Interviewer: The target is chorismate mutase from Streptomycetaceae.

Target sequence: MPESVPHGDQPRPPRATEGIADDTAEQLSALDEQLIAQLVHRIRLARGHQLSRRAAGLPTTSLAQENAMLLRYAARLGDQGAGIALAILELSRPPASPAPAPERP

Starting minibinder: SRELSPETRELVRRFKRIIRKGMKVGSPEDRASGERQLRTIDEYPEELAELYGDDLREAFKQIRDEPELLLAFLRQAGGLLEELIERIRAAQ

Here is the predicted structure of the unmutated complex.
Amino acid sequence: MPESVPHGDQPRPPRATEGIADDTAEQLSALDEQLIAQLVHRIRLARGHQLSRRAAGLPTTSLAQENAMLLRYAARLGDQGAGIALAILELSRPPASPAPAPERP
Amino acid sequence: SRELSPETRELVRRFKRIIRKGMKVGSPEDRASGERQLRTIDEYPEELAELYGDDLREAFKQIRDEPELLLAFLRQAGGLLEELIERIRAAQ
């Protein structure tokens, strides 16, 4: 049975276009979950590395490594990529300073 | 008072120059932080060179004269200098 489903005036877009839009929104949401999971993993790894270096008496901050990260993000994502890298570095900063040093033996 | 080696003097000069560039494009808070950073560098130049000199020399090769990257450098330099102070105090 043929359908006059588009009425007499402006027909709406085909159903396939609407389905593509809904599928895309769900795909973006799933990608966001993957991005968040990787960020949490990176933050945890970076914080653990910094704490291990602190425990070994080594500097925990490397401007060369941080600047290299900023450059990589900016090269792939544009100027806003440096801002994203900065936010990740800020989230990765370890918790408050350690307790005061003990007196010498 | 004490004399700095030519290598340490150049390190300090270059670091301060880059910090000042970030201060020019930063907020008033960034500028105030930069001023504190400049004073810390002048106060502990030999300790800076000893603990961070190789890292800083490598970082200087990577500096771009772009506002967002200069500002990012300024903010990360603040963290390095805070660590320097903490390590100096822990050694006293």

Designer: All structures and binding effects here come from computation, not measurement.

Interviewer: Does binding survive the binder mutation Glu83Arg intact?

Designer: No, it is predicted to weaken greatly. Glu83, in the binder's fourth helix, rests against target Pro59 and Thr60, hydrogen bonding to Thr60 and to the backbone of Thr60 and Thr61. Arginine loses all of this and puts a positive charge near target Arg93. That target loop probably needs a hydrogen bond acceptor here.

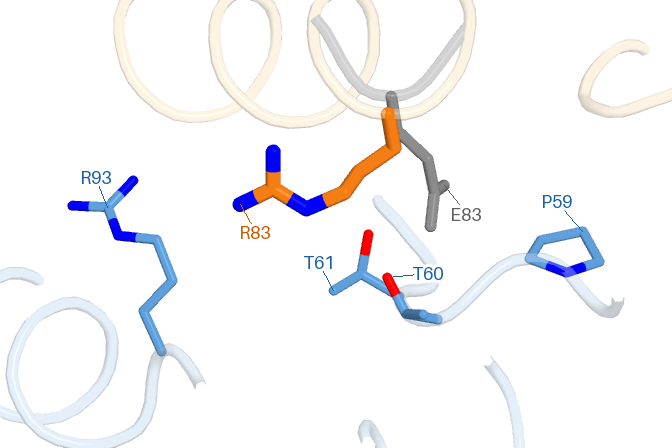
Binder mutation Glu83Arg, with the old side chain gray, the new one orange, and target Pro59, Thr60, Thr61 and Arg93 blue. Here and below, any dashes link polar atoms that lie close in one sampled model; the text follows the consensus of the predictions, so the two can differ.

Interviewer: Is the Ala72Met mutant predicted to improve on the running best, still the starting design?

Designer: No, it is a predicted step backward. In helix 4, binder Ala72 lies against target Leu70 and Leu86. Methionine keeps Leu70 but trades Leu86 for Ala82, while binder Gln62 changes hydrogen bond partners. The longer side chain may nudge the binder out of position.

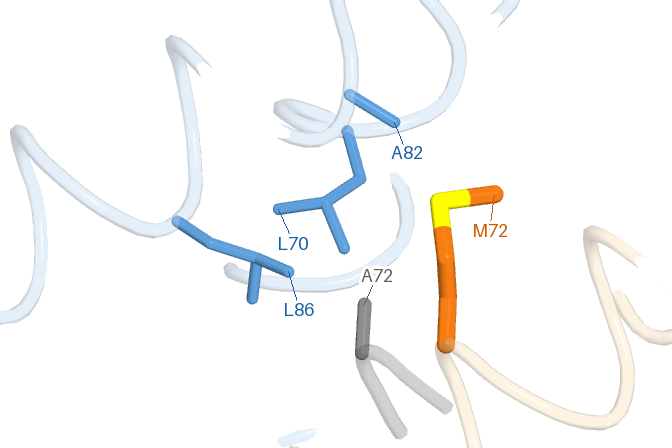
Ala72Met beside target Leu70, Ala82 and Leu86.

Interviewer: Are Gln62Asn, Ile63Val and Glu68Ile together favourable for binding?

Designer: They are neutral in the prediction, so they aren't kept. Binder Asn62, in helix 3, retains the backbone hydrogen bond to target Asn67 but loses target Ala68. Binder loop residue 63 only grazes target Asn67 either way, and binder Ile68 adds contact with target Ala82.

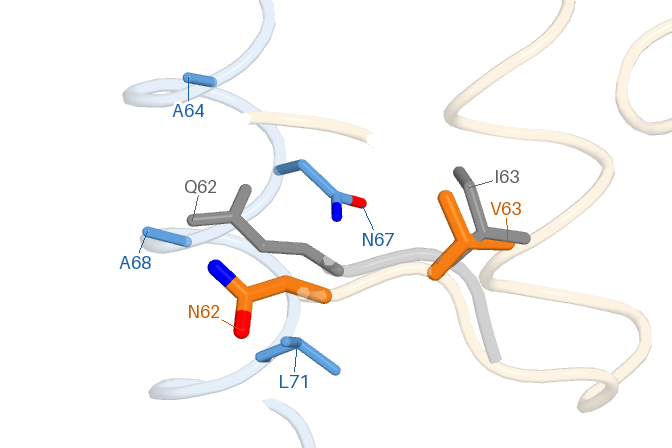
Gln62Asn and Ile63Val near target Ala64, Asn67, Ala68 and Leu71.

Interviewer: Does the Glu68Ala mutant outperform the running best?

Designer: No, predicted performance is on par. Both side chains meet target Asp79 from helix 4, which suggests that the glutamate's charge contributes little.

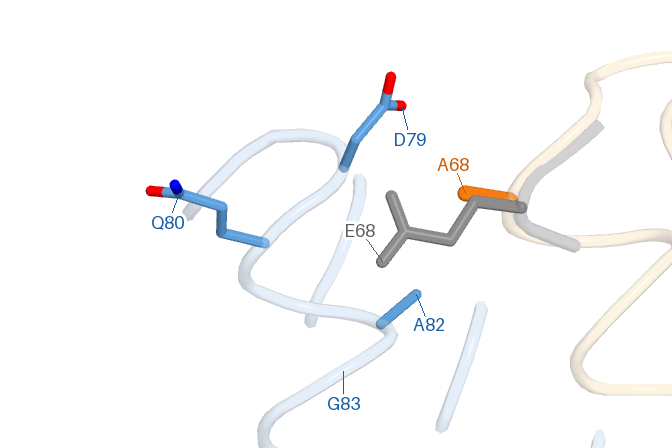
Glu68Ala with target Asp79, Gln80, Ala82 and Gly83.

Interviewer: Would Asp55Asn, Glu68Gln and Gln76Asn be worth keeping as a set?

Designer: No, computed binding declines sharply. Binder Asn55, in helix 3, keeps the hydrogen bonds to target Ser62 and the backbone of Leu63 and Ala64, though a neutral amide may hold them less firmly. Binder Gln68 still meets target Asp79. Binder Asn76 gives up target Glu66 and Leu86 for a hydrogen bond to Arg93. No single mutation can be blamed.

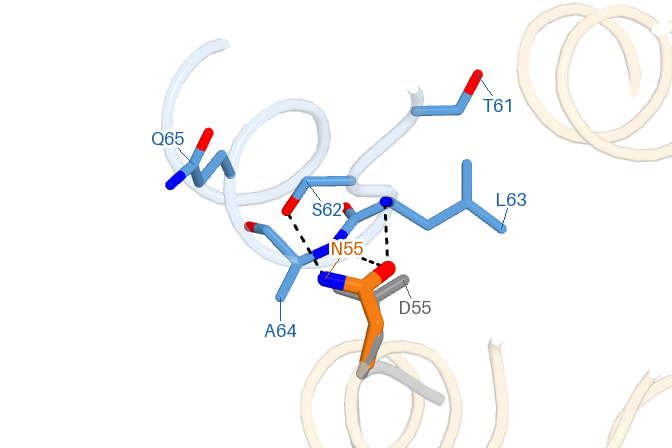
Asp55Asn alongside target residues Thr61 through Gln65.

Interviewer: What is the expected outcome of Gln76Leu?

Designer: Binding is likely improved, and this mutant becomes the running best. In helix 4, binder Gln76 hydrogen bonds to target Glu66 and touches Leu86. Leucine gives up that bond but nestles among target Leu63, Glu66, Leu70 and Leu86. Covering this leucine-rich patch appears to be worth more than the polar interaction.

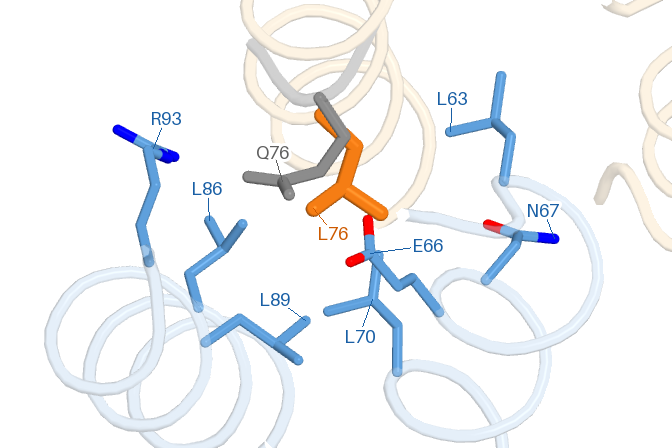
Gln76Leu among target residues including Leu63, Glu66, Leu70 and Leu86.

Interviewer: With Leu76 carried forward, does binding survive Leu51Phe, Ala59Phe and Glu68Lys intact?

Designer: No, modelled binding weakens. Binder Ala59, in helix 3, sits against target Leu63 and Ala64, and phenylalanine also reaches Asn67. Binder residue 51 still skims target Pro59, and binder residue 68 still meets target Asp79. Crowding at position 59 is plausible, but this mutant doesn't isolate it.

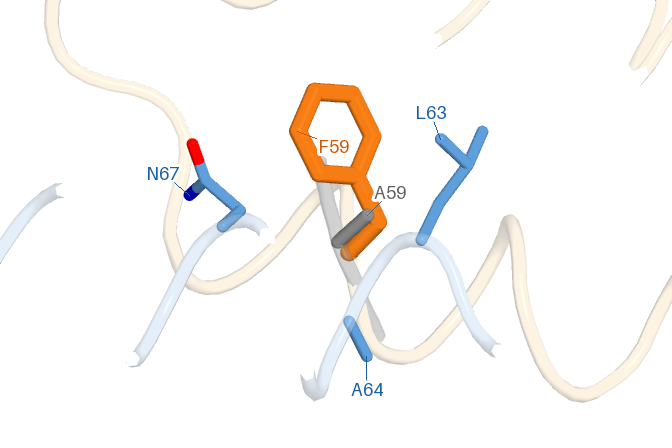
Ala59Phe facing target Leu63, Ala64 and Asn67.

Interviewer: Is the mutant combining Ala59Phe, Arg64Lys and Leu76Met an improvement?

Designer: No, it is predicted to be a step backward. Binder Phe59 again reaches target Asn67, and binder Lys64 leans on target Leu71. Binder Met76 keeps target Glu66 and Leu70 but loses Leu63 and Leu86. Either the bulk at 59 or the thinner coverage at 76 could be responsible.

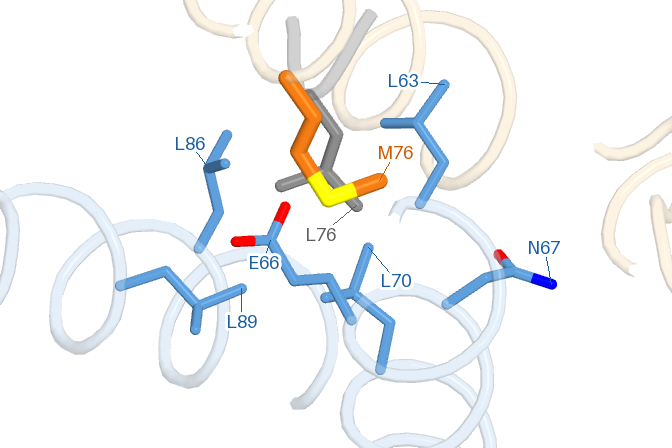
Leu76Met with target residues including Leu63, Glu66, Leu70 and Leu86.

Interviewer: Is Leu51Asp a favourable change?

Designer: Its computed effect is neither favourable nor harmful, so leucine stays. Either side chain only brushes target Pro59 from helix 3, which may be why swapping a hydrocarbon for a charge matters so little.

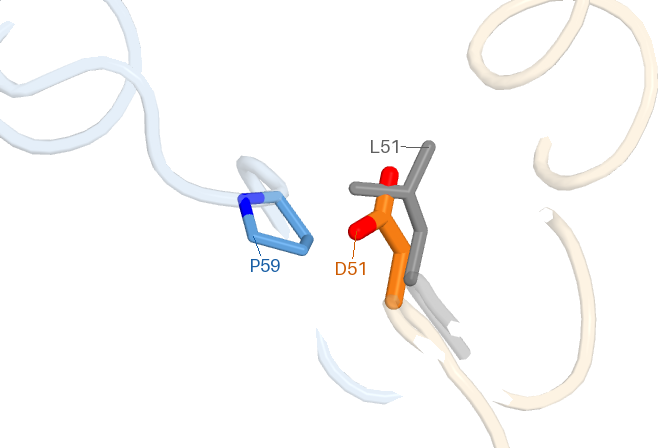
Leu51Asp near target Pro59.

Interviewer: Is it fair to say that Glu68Phe outperforms the running best?

Designer: No, the two are predicted to be level. The ring removes a negative charge from beside target Asp79 and extends to Ala82 and Gly83, but the broader contact brings no apparent benefit.

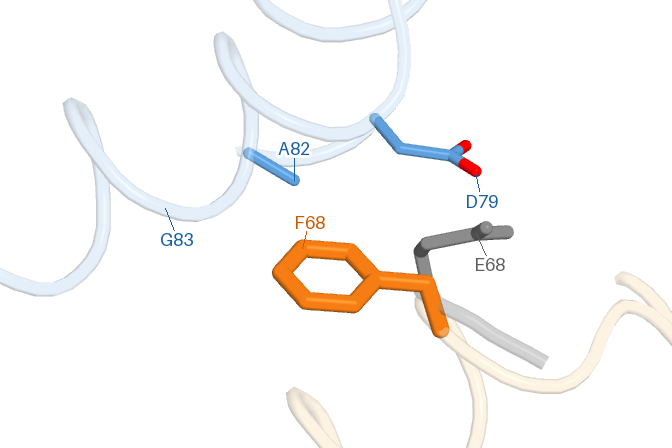
Glu68Phe beside target Asp79, Ala82 and Gly83.

Interviewer: Would Arg64Lys alone be worth keeping?

Designer: Not especially; modelled binding barely changes. In this binder loop, lysine keeps the positive charge and settles against target Leu71, which arginine only grazes. This suggests that the earlier loss with Ala59Phe and Leu76Met comes from one or both of those mutations.

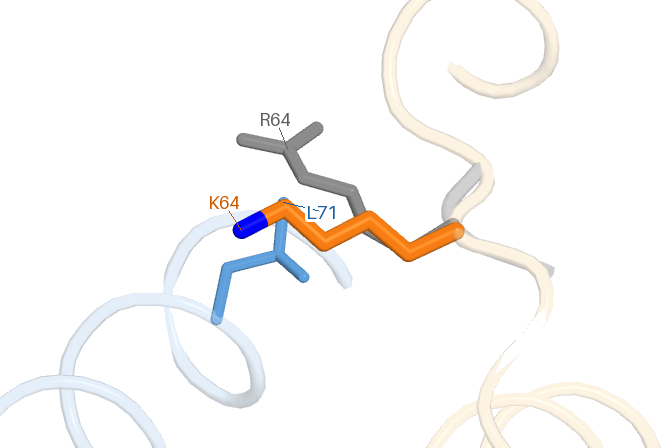
Arg64Lys next to target Leu71.

Interviewer: What outcome is expected for Glu68Lys alone?

Designer: Binding is expected to be impaired. Lysine replaces the like-charge pairing with target Asp79 by a salt bridge, so the local contacts don't explain the result. Elsewhere, binder Gln62 loses its hydrogen bond to the backbone of target Ala68, and binder Leu76 loses target Leu63, perhaps reflecting a costly shift.

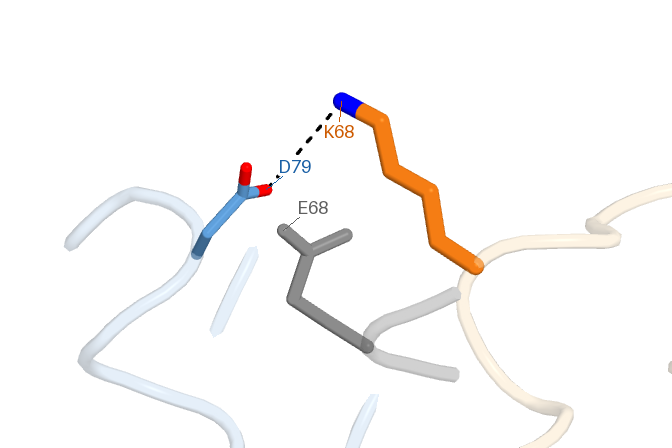
Glu68Lys and target Asp79, with the old binder overlaid on the new pose.

Interviewer: Does binding survive Leu76Gln, Arg87Thr and Gln92Trp intact?

Designer: No, predicted binding falls steeply. Binder Gln76 regains its hydrogen bond to target Glu66 but loses Leu63 and Leu70. Further along helix 4, binder Thr87 lacks arginine's hydrogen bonds to the backbone of target Gly57 and Leu58. Binder residue 92 makes no lasting contact either way. Both the hydrophobic and the polar losses may contribute.

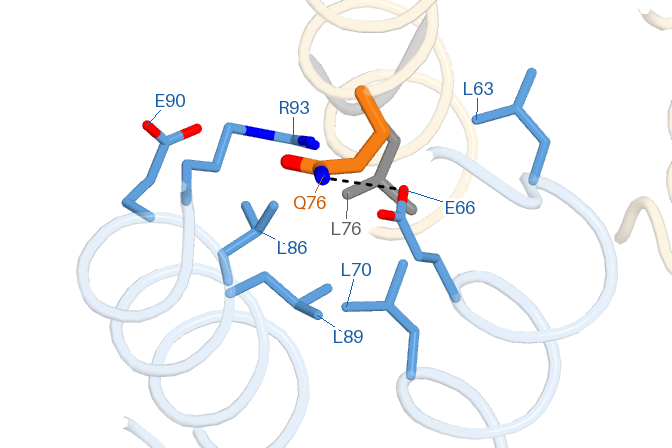
Leu76Gln amid target residues including Leu63, Glu66, Leu70 and Leu86.

Interviewer: Is Ala72Val an improvement on the running best?

Designer: No, the prediction is a step backward, although valine keeps target Leu70 and adds Leu86. Since methionine also does worse here, the space probably suits a very small side chain.

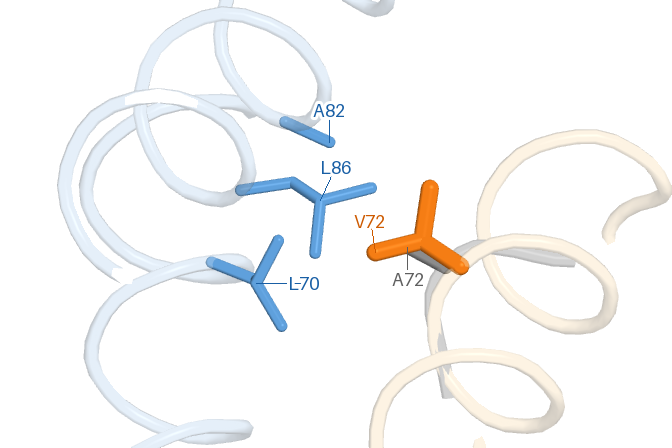
Ala72Val facing target Leu70, Ala82 and Leu86.

Interviewer: Is Ala59Ile favourable for binding?

Designer: No, it is computed to be unfavourable. Isoleucine touches target Leu63 and Ala64, just as alanine does, while binder Gln62 loses its bond to the backbone of target Ala68. Together with both Phe59 mutants, this suggests that bulk here disturbs the close approach of the helices.

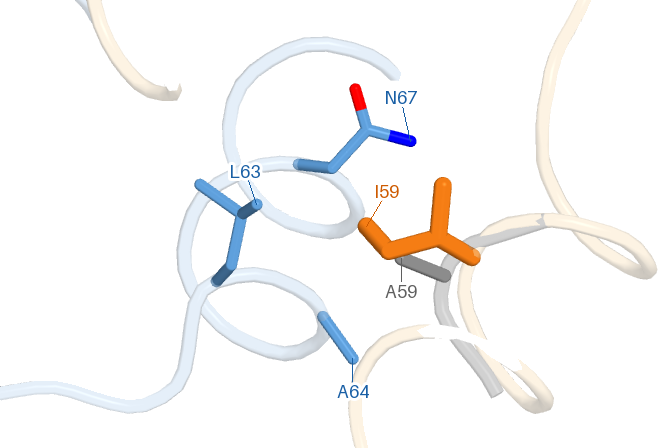
Ala59Ile with target Leu63, Ala64 and Asn67.

Interviewer: Does the mutant with Arg14Glu, Leu51Asp and Phe73Ile outperform the running best?

Designer: Yes, it is predicted to, and all three mutations carry forward. In helix 4, binder Phe73 touches only target Leu63, whereas isoleucine also reaches Asn67 and Leu70. Binder Leu56 gains target Leu63 as binder Leu76 and Leu80 lose it, and Leu76 picks up target Leu89. Binder residue 14, in helix 1, has no stable target contact, and Leu51Asp alone is neutral. Repacking around binder Ile73 is a plausible cause, but it isn't isolated, and the added negative charge could matter too.

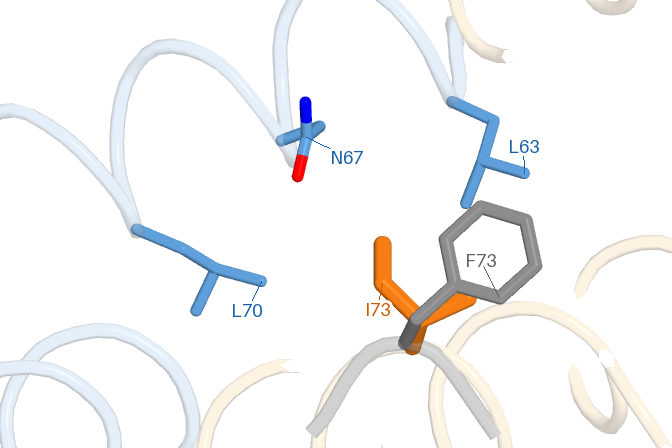
Phe73Ile beside target Leu63, Asn67 and Leu70.

Interviewer: Would Phe15Leu, Ile73Phe and Leu76Met be worth adopting together?

Designer: No, modelled binding declines. Binder Leu15, in helix 1, loses a glancing contact with target Leu63, and binder Phe73 gives up target Asn67 and Leu70. Binder Met76 gains target Leu63 and Asn67 but loses Leu89. Undoing the repacking may be the cost, though the three effects can't be separated.

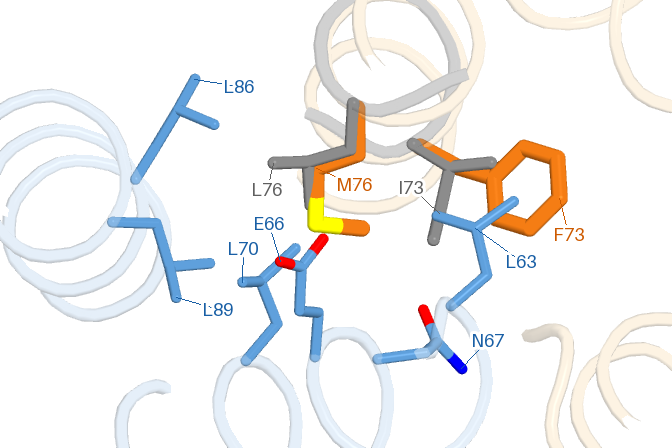
Leu76Met and Ile73Phe with target Leu63, Glu66, Asn67, Leu70, Leu86 and Leu89.

Interviewer: What is the expected outcome of Glu68Val?

Designer: Binding is likely comparable, so glutamate stays. Valine still meets target Asp79 but loses a hydrogen bond to the backbone of Gln80, and binder Leu69 and Ala72 lose target Leu70 and Leu86, respectively. These losses seem to cost little.

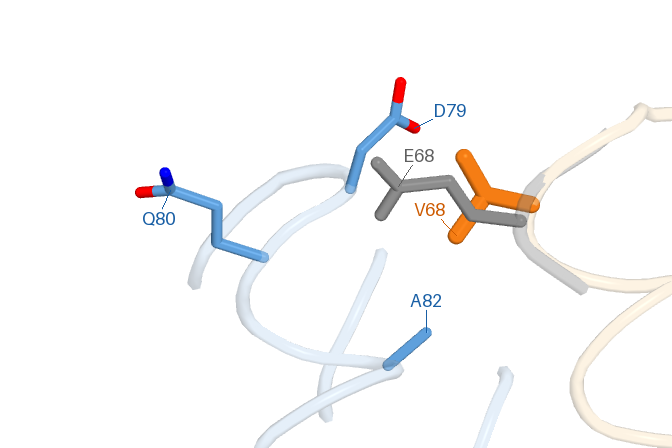
Glu68Val near target Asp79, Gln80 and Ala82.

Interviewer: Which design is best overall?

Designer: The one carrying Arg14Glu, Leu51Asp, Phe73Ile and Gln76Leu. It is predicted to bind far better than the start, with a confidently modelled interface.

Its sequence: SRELSPETRELVREFKRIIRKGMKVGSPEDRASGERQLRTIDEYPEELAEDYGDDLREAFKQIRDEPELLLAILRLAGGLLEELIERIRAAQ

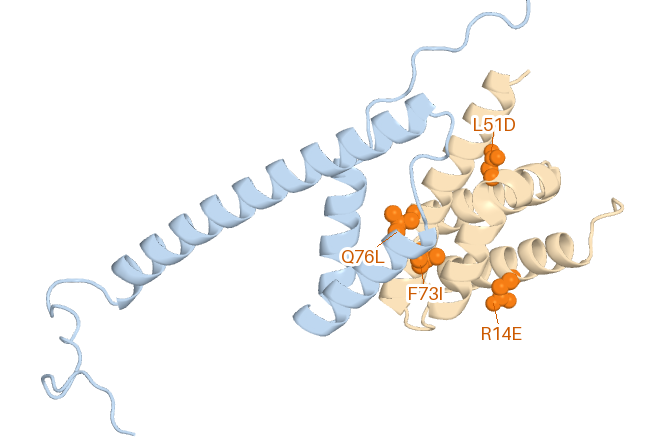
The whole complex, with the target pale blue, the binder pale orange and side chains that differ from the start as orange spheres.

Interviewer: What does this target want from a binder?

Designer: The predictions favor aliphatic side chains over target Leu63, Leu70, Leu86 and Leu89: leucine at binder position 76 and, less certainly, isoleucine at 73. At binder positions 59 and 72, they favor alanine over every larger residue tried.

They also favor hydrogen bonds to the target stretch from Gly57 to Ala64, made by binder Asp55, Glu83 and Arg87. The evidence is clearest for Glu83, since the other two change only in combinations.

Binder positions 51, 64 and 68 tolerate some substitution, but added contact there brings no predicted gain. The changes to avoid are arginine at 83, lysine at 68, a polar amide at 76, and extra bulk at 59 or 72.